# Designing a minibinder for a Blastocatellia VWFA domain-containing protein

Let's begin with a tyrosine on our target, a VWFA domain-containing protein from Blastocatellia. It sits in a loop, offering both an aromatic ring and a hydroxyl group, at a site that also takes in strands and helices. Facing it is an 87-residue minibinder. Every structure and binding effect we discuss is computed, and none has been measured.

Here is the target sequence, possibly one domain of the protein: MLAPDLRTQIFRLFYALILTASCLYATYGQSALDNERSEKPATDVVRYGIVLDNSGAFRLMLERAVRIVAEVVRKNEEGDQTFLMTFSDAGNIVVRQELTSNRAEMVDSVENVYAEVGRGSYLDAINASLAFMVEAEGSGAALLKSLIIVTDGEERDAAIRPDDVIIKAKANKIRLHFIVISAAKQTSKQVDRLARETDGKAVYPKTTEDFKSVSAEIAKEIRRAQSK

And here is the starting binder: MSNEEKAYRQLLKNVLHYILRQERKGNPDLPARFTVYNYGKVYILDLSTLDILELIEKVPEISYNLSEEQFDEYYKIFLELFEPKIR

Backbone model:
């Protein structure tokens, strides 16, 4: 039992300094952040959730997926808002980062994602992310809302139906975009339908060149004006 | 193991990993809300800085590689401290 008082004292000093700085910066920083968000045209505000498979079944793809998603976040514009949700199965869907416009904070959260036991179940994760997005009240007049789902394309043990997800997404003008990372040669009919019916896009990177361009492609799609 | 217990255990894991992450980077601005969805039910735990410090005082060591026995011990402490706050 070496240094329990020292560790506690270090954390206490650390949090005390954080609280003092956060209080001062909350007054200043909140005002500056609010001003920036107030100055940005409402039609340019993009809000999206990252819905990332962190299951054991996706473990070998996770490092690549993290890099792709971090690059999407790095392309955020001022005032864009992002949240991060992971899923390892329908019983373990975790908010890893609350909605934020802080790019560095979001990239850090993405890069700290780790694999957990599970086989993946993206429908329940999308449903949770839609609920989270709806609860997060947006103040802009014209928000572009999306989810970016990163999956291997296989649905396992879903508790809900694709139609339920589609209805909810459409009712709230939330587009579903998919990045499907899999050794499988075939596309997923369910993924393609979910993307198509919500005015989103599904991408299936396979080659080295595909992986180099997928982040830019998705970043473009989340800014695309809704279909007429 | 019940779905509620699974969600509560995930909440503890999230709190422990949050503490390790804050120690590593020193970022004071992250919100201390922990949210897990389990088969459509949401579990939310809001912890103040004082709550987190209380946990740190009561657990001997926090790491990414806790044994199952250590995690179970910490889980009992976690419930004693915070179960009423889970909503």
């Amino acid at each position: 039992m070496l240094a329990p008082d020292l560790r506690t004292q270090i954390f206490r000093l650390f949090y005390a300094l954080i609280l003092t700085a956060s209080c001062l910066y909350a007054t200043y920083g909140q005002s500056a952040l609010d001003n920036e968000r107030s100055e940005k045209p409402a039609t340019d505000v993009v809000r999206y959730g990252i819905v990332l498979d962190n299951s054991g079944a996706f473990r070998l793809m996770l490092e690549r997926a993290v890099r792709i998603v971090a690059e999407v976040v790095r392309k955020n514009e001022e005032g864009d808002q992002t949240f991060l949700m992971t899923f390892s199965d329908a019983g373990n869907i975790v908010v890893r980062q609350e909605l934020t416009s802080n790019r560095a904070e979001m990239v850090d959260s993405v890069e700290n994602v780790y694999a957990e036991v599970g086989r993946g179940s993206y429908l329940d994760a999308i449903n949770a992310s839609l609920a989270f997005m709806v609860e997060a009240e947006g103040s802009g007049a014209a928000l572009l809302k999306s989810l970016i789902i990163v999956t291997d394309g296989e649905e396992r043990d879903a508790a809900i139906r694709p139609d339920d997800v589609i209805i909810k997404a459409k009712a709230n003008k939330i587009r579903l975009h998919f990045i499907v990372i899999s050794a499988a040669k075939q596309t997923s009919k369910q993924v393609d339908r979910l993307a198509r019916e919500t005015d989103g896009k599904a991408v299936y990177p396979k080659t080295t060149e595909d992986f180099k361009s997928v982040s830019a492609e998705i970043a473009k799609e989340i800014r695309r004006a809704q279909s007429k | 193991m019940s779905n509620e217990e699974k969600a509560y255990r995930q909440l503890l894991k999230n709190v422990l990993h949050y503490i390790l992450r804050q120690e590593r980077k020193g970022n004071p601005d992250l919100p201390a809300r922990f949210t897990v969805y389990n088969y459509g039910k949401v579990y939310i735990l809001d912890l103040s800085t004082l709550d987190i410090l209380e946990l740190i005082e009561k657990v001997p060591e926090i790491s990414y590689n806790l044994s199952e026995e250590q995690f179970d011990e910490y889980y009992k402490i976690f419930l004693e401290l915070f179960e009423p706050k889970i909503r």

That target tyrosine is Tyr114, and the binder's first helix lies against it. The binder's first strand pairs with the target's strand at Ile93 and Val95, while its second helix reaches the target's Phe11 and Tyr15. Each round mutates the baseline, meaning the best design so far, and is compared with it.

## Round 1: Gln22 to Glu

We take Gln22, which rests against the target's Phe14 from the binder's first helix, to Glu. The resulting binder is a predicted hit comparable to the baseline.

Glu22 finds no lasting partner, and the binder's Lys25 and Ile52 lose their packing against the target. The touch on Phe14 seems dispensable. We keep the starting design.

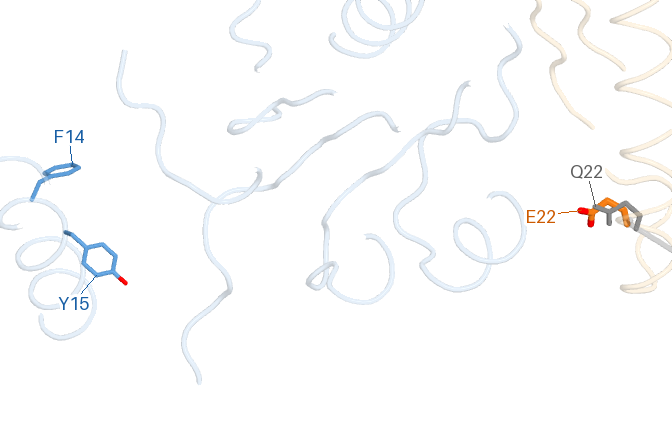
Gln22 to Glu near the target's Phe14 and Tyr15, with the old side chain gray, the new one orange and target residues blue. Throughout, dashed lines are the polar contacts of just the one model drawn; some don't hold up in repeat predictions, and the text doesn't count them.

## Round 2: Gln10 to Tyr and Pro31 to Ser

Gln10, in the binder's first helix, hydrogen-bonds to the target's Asn92 and Glu116 and lies against Asn92 and Val94. Pro31 is a binder loop residue with no regular target contact. With Gln10 to Tyr and Pro31 to Ser, predicted binding holds steady.

Tyr10 keeps only the packing against Asn92, and Ser31 stays unengaged. The binder repositions, bringing its Leu50 and Leu53 against the target's Leu19. Gains may offset losses, and the baseline stands.

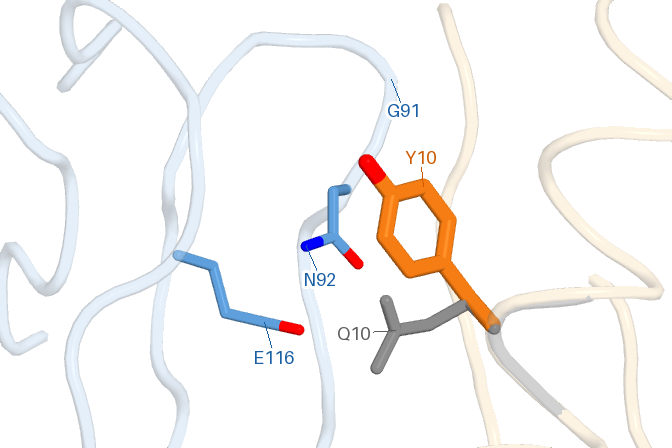
Gln10 to Tyr near the target's Gly91, Asn92 and Glu116, with the old binder overlaid on the new pose.

## Round 3: Gln10 to Lys

Now we mutate the binder's Gln10 to Lys, again replacing the amide that bonds to the target's Asn92 and Glu116. This appears detrimental to predicted binding.

Lys10 still lies against Asn92 and Val94, and trades the hydrogen bonds for a salt bridge to Glu116. The binder's Arg21 also slips off the target's Asn112. Perhaps the bridge adds little because the binder's Lys13 already pairs with Glu116. We leave this mutation behind.

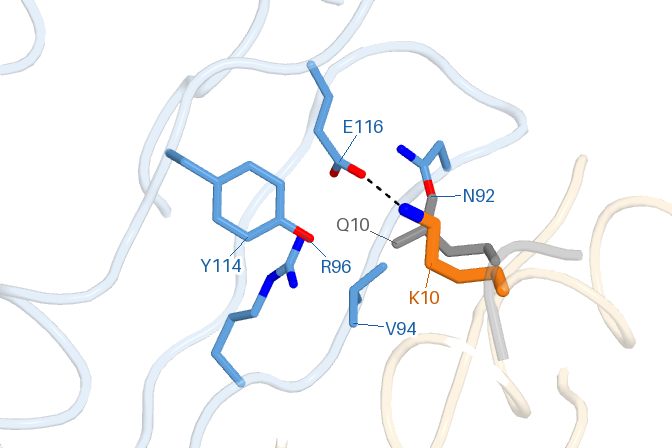
Gln10 to Lys among the target's Asn92, Val94, Arg96, Tyr114 and Glu116.

## Round 4: Thr35 to Lys and Ile62 to Val

Thr35, in the binder's first strand, rests against the target's Val95 and shares a backbone hydrogen bond with it. Ile62, in a binder loop, just grazes the target's Arg7. Once Thr35 to Lys and Ile62 to Val are introduced, the modelled interaction weakens.

Yet Lys35 keeps the Val95 contacts, reaches the target's Phe132 and forms a salt bridge with its Glu98, while Val62 has no partner. Branched threonine may suit a strand better than lysine, but we cannot separate the mutations. Neither is kept.

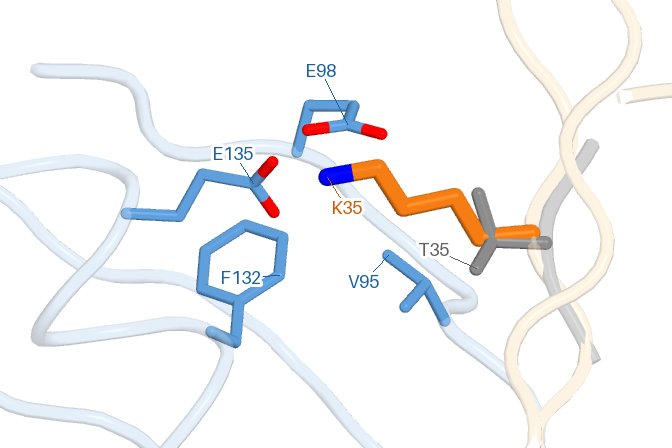
Thr35 to Lys beside the target's Val95, Glu98, Phe132 and Glu135.

## Round 5: Arg33 to Ser

In the same binder strand, Arg33 only brushes the target's Glu98. The binder with Arg33 to Ser is predicted to be a weaker hit than the baseline.

Ser33 actually gains a hydrogen bond to Glu98. Opposite charges attract without close contact, though, so arginine may offer something that this bond cannot replace. Arg33 stays.

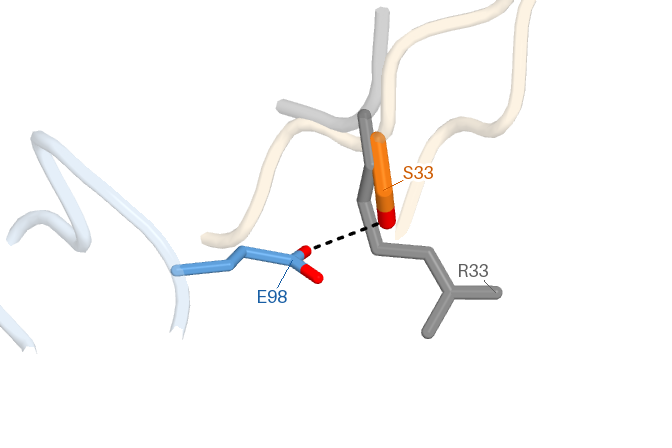
Arg33 to Ser next to the target's Glu98.

## Round 6: Arg21 to Glu

Arg21, in the binder's first helix, forms a salt bridge with the target's Asp108, hydrogen-bonds to Ser109, and lies along Ser109 and Asn112. With Arg21 to Glu, computed binding deteriorates.

Glu21 manages only a hydrogen bond to Asn112, and the binder's Lys13 and His17 lose interactions with the target's Tyr114. Putting an acid opposite Asp108 probably turns attraction into repulsion. We keep the arginine.

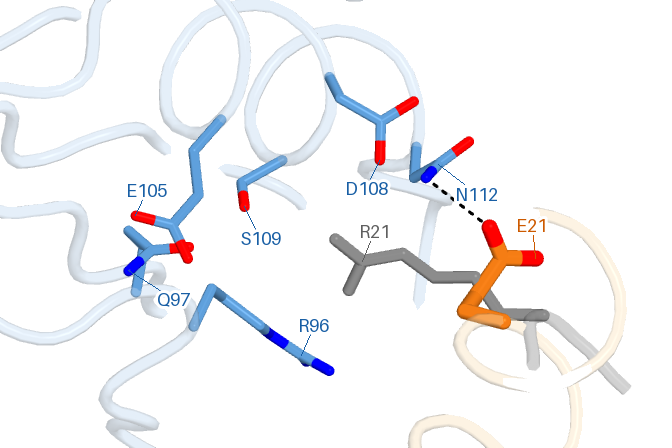
Arg21 to Glu near the target's Gln97, Glu105, Asp108, Ser109 and Asn112.

## Round 7: Pro28 to Arg

Next is Pro28, a binder loop residue leaning on the target's Ile18. Pro28 to Arg appears inconsequential for predicted binding.

Arg28 lies against both Ile18 and Phe14, while the binder's Lys25 and Ile52 lose packing. Arginine's hydrocarbon stem can plausibly stand in for the proline ring here. The baseline is unchanged.

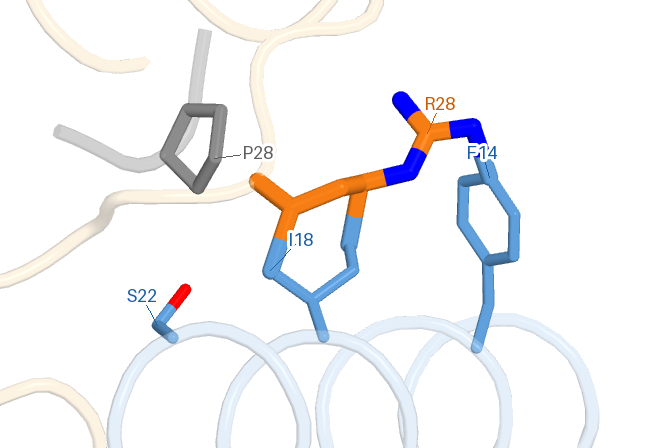
Pro28 to Arg alongside the target's Phe14, Ile18 and Ser22.

## Round 8: Gly26 to Leu and Leu53 to Asp

The binder's Gly26 sits in a loop, skimming the target's Phe14, and its Leu53 sits in the second helix against the target's Tyr15. Once Gly26 to Leu and Leu53 to Asp are introduced, the predicted interaction weakens sharply.

The binder can no longer be placed reliably, so we have no new contacts to read. Aspartate may be costly on an oily surface, or the loop may need glycine's flexibility. We discard both mutations.

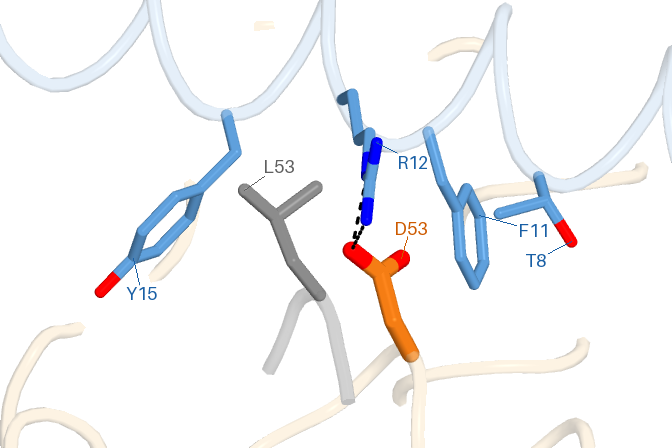
Leu53 to Asp with the target's Thr8, Phe11, Arg12 and Tyr15.

## Round 9: Leu30 to His and Arg33 to Glu

Leu30, in a binder loop, has no consistent target contact, and the binder's Arg33 has that light touch on the target's Glu98. With Leu30 to His and Arg33 to Glu, we expect a weaker hit than the baseline.

His30 remains unengaged, and Glu33 puts a negative charge close to Glu98. The binder's Arg87 gains a salt bridge to the target's Glu135, but its Glu23, Lys25 and Pro28 lose packing. Repulsion would fit round 5, although His30 could contribute. The pair is dropped.

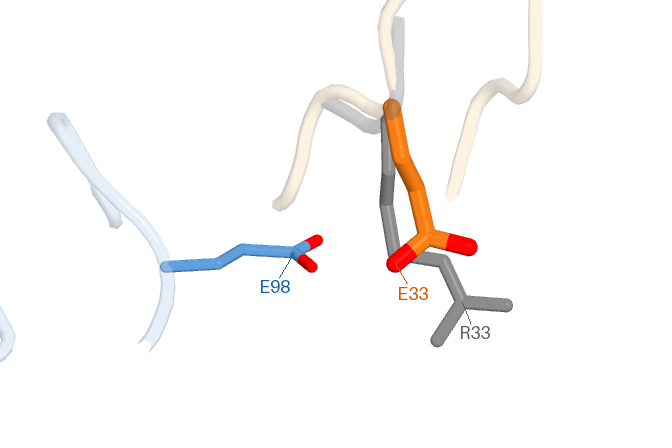
Arg33 to Glu next to the target's Glu98.

## Round 10: Asn14 to His and Lys25 to Leu

Both positions are in the binder's first helix. Asn14 makes glancing contact with the target's Val94, Arg96 and Tyr114, while Lys25 lies against Asp108 and forms a salt bridge with it. With Asn14 to His and Lys25 to Leu, predicted binding improves.

His14 settles against Val94 and hydrogen-bonds to the backbone of Val95. Leu25 still touches Asp108, and the binder's Arg24 takes over the salt bridge. The binder's Arg21 gives up its Ser109 bond and Asn112 packing, but bonds to the target's Gln97 and the backbone of Glu105. The ring's fit or the rearranged arginines could explain the gain, so neither mutation gets sole credit. Both enter the new baseline.

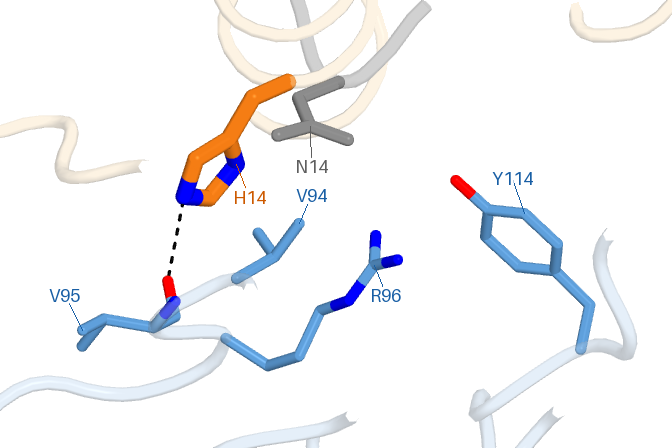
Asn14 to His among the target's Val94, Val95, Arg96 and Tyr114.

## Round 11: Leu25 to Val and Tyr37 to Leu

The binder's Leu25 rests against the target's Asp108. Tyr37, in the binder's first strand, nestles against the target's Met85, Ile93 and Ala128 and shares a backbone hydrogen bond with Ile93. Together, Leu25 to Val and Tyr37 to Leu appear highly detrimental to predicted binding.

Val25 hardly reaches Asp108, and Leu37 loses Met85 while keeping the rest. Arg24's salt bridge and Arg21's newly gained hydrogen bonds vanish too. Either shorter side chain might loosen the fit, and we keep neither.

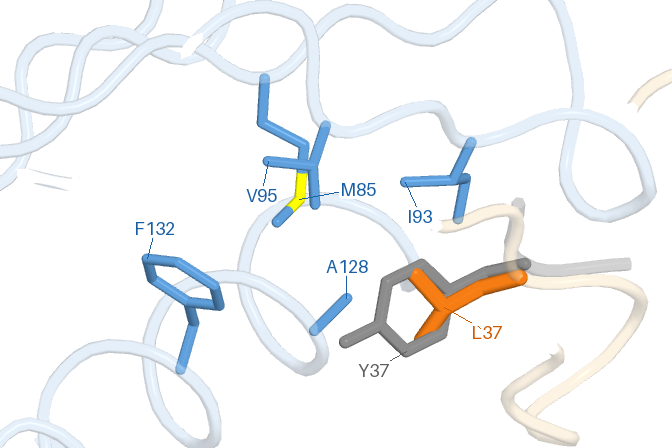
Tyr37 to Leu amid the target's Met85, Ile93, Val95, Ala128 and Phe132.

## Round 12: Arg24 to Lys and Tyr37 to Asn

The binder's Arg24 pairs with the target's Asp108, and its Tyr37 covers the target's Met85, Ile93 and Ala128. Once Arg24 to Lys and Tyr37 to Asn are introduced, the computed interaction weakens greatly.

Lys24 holds nothing on the target, and Asn37 retains only Ile93, backbone bond included. Arg21 again loses its bonds to Gln97 and Glu105. Both Tyr37 replacements suggest that this hydrophobic patch wants a large ring, though each comes with another mutation. The baseline stands.

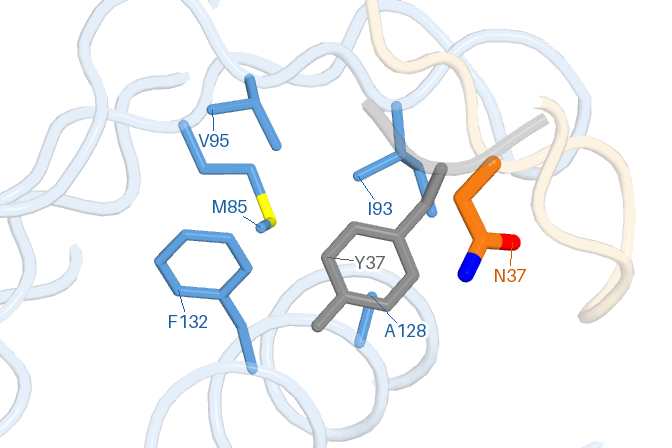
Tyr37 to Asn amid the target's Met85, Ile93, Val95, Ala128 and Phe132.

## Round 13: Gln10 to His

We return to the binder's Gln10, with its hydrogen bonds to the target's Asn92 and Glu116 and its packing against Asn92 and Val94. The binder with Gln10 to His is a stronger predicted hit than the baseline.

His10 simply leans on Asn92. The binder moves, and its Arg21 regains the target's Asn112. A compact ring may allow better seating, but tyrosine, on the earlier baseline and paired with Ser31, makes the same local contact without a gain. The contacts leave the difference unexplained. We carry His10 forward.

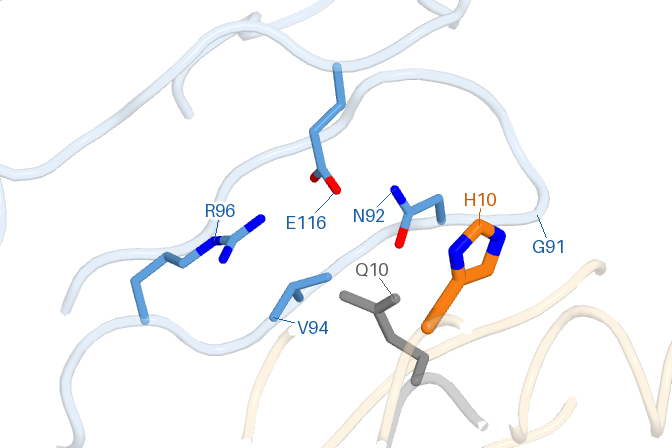
Gln10 to His near the target's Gly91, Asn92, Val94, Arg96 and Glu116.

## Round 14: Ala32 to Gly and Val59 to Thr

In this baseline, neither Ala32 in the binder's first strand nor Val59 in one of its loops maintains contact with the target. With Ala32 to Gly and Val59 to Thr, modelled binding holds steady.

The replacements also stay clear of the target, which probably explains the tolerance. We adopt neither.

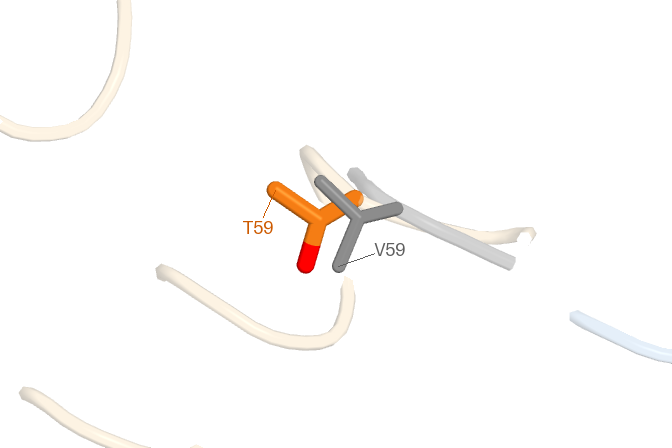
Val59 to Thr, with no target residue near enough to draw.

## Round 15: Arg33 to Leu

The binder's Arg33 still only grazes the target's Glu98. Arg33 to Leu appears detrimental to predicted binding.

Leu33 makes similarly faint contact, and the binder's position changes. Serine, glutamate and leucine all remove the positive charge, making attraction to Glu98 a plausible common explanation. We retain Arg33.

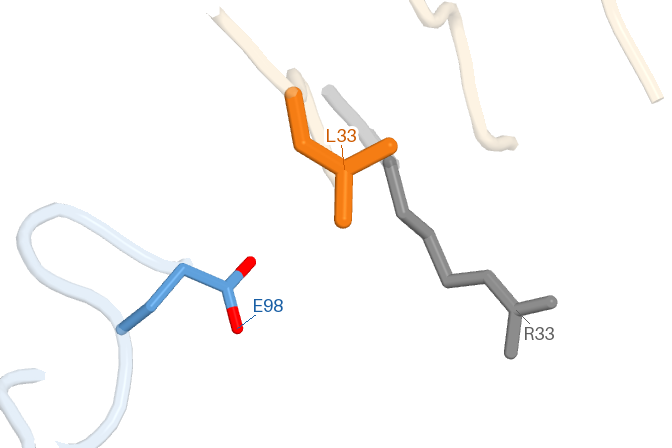
Arg33 to Leu next to the target's Glu98.

## What this target wants from a binder

Our best design carries Gln10 to His, Asn14 to His and Lys25 to Leu. Its interface is modelled with confidence, and its predicted binding is far better than the starting design's.

Here is its sequence: MSNEEKAYRHLLKHVLHYILRQERLGNPDLPARFTVYNYGKVYILDLSTLDILELIEKVPEISYNLSEEQFDEYYKIFLELFEPKIR

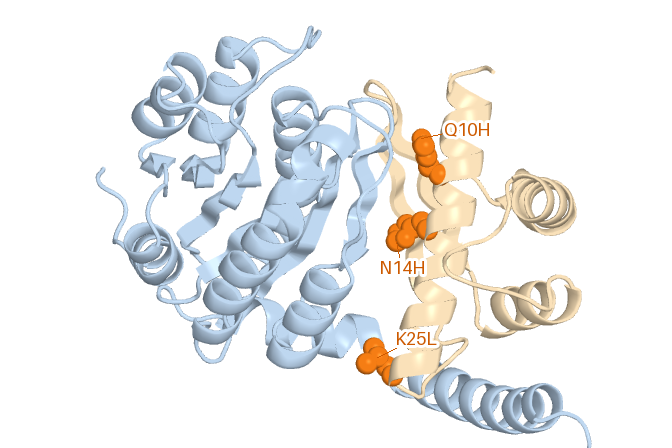
The whole final complex, with the target pale blue, the binder pale orange and side chains that differ from the start as orange spheres.

The predictions favor a binder strand, from Thr35 to the adjoining Tyr39, that pairs with the target's backbone from Val95 to Ala90. They favor a large aromatic at binder position 37, covering the target's Met85, Ile93 and Ala128, and arginine at position 33 near the target's Glu98.

Along the binder's first helix, they favor His10 against the target's Asn92 and, as a pair, His14 against Val94 and Leu25 against Asp108. The binder's Arg21 and Arg24 supply positive charge to Asp108, while its Lys13 meets Glu116 and its His17 rests on Tyr114. The second helix ends up with Thr49 and Leu50 against the target's Ile18 and Tyr15.

The predictions argue against acids at binder positions 21 and 33 and against lysine at 10. With less certainty, because these mutations come in pairs, they also disfavor shrinking Tyr37, lysine at 35, and leucine at 26 combined with aspartate at 53. A new salt bridge or hydrogen bond alone does not guarantee better predicted binding here.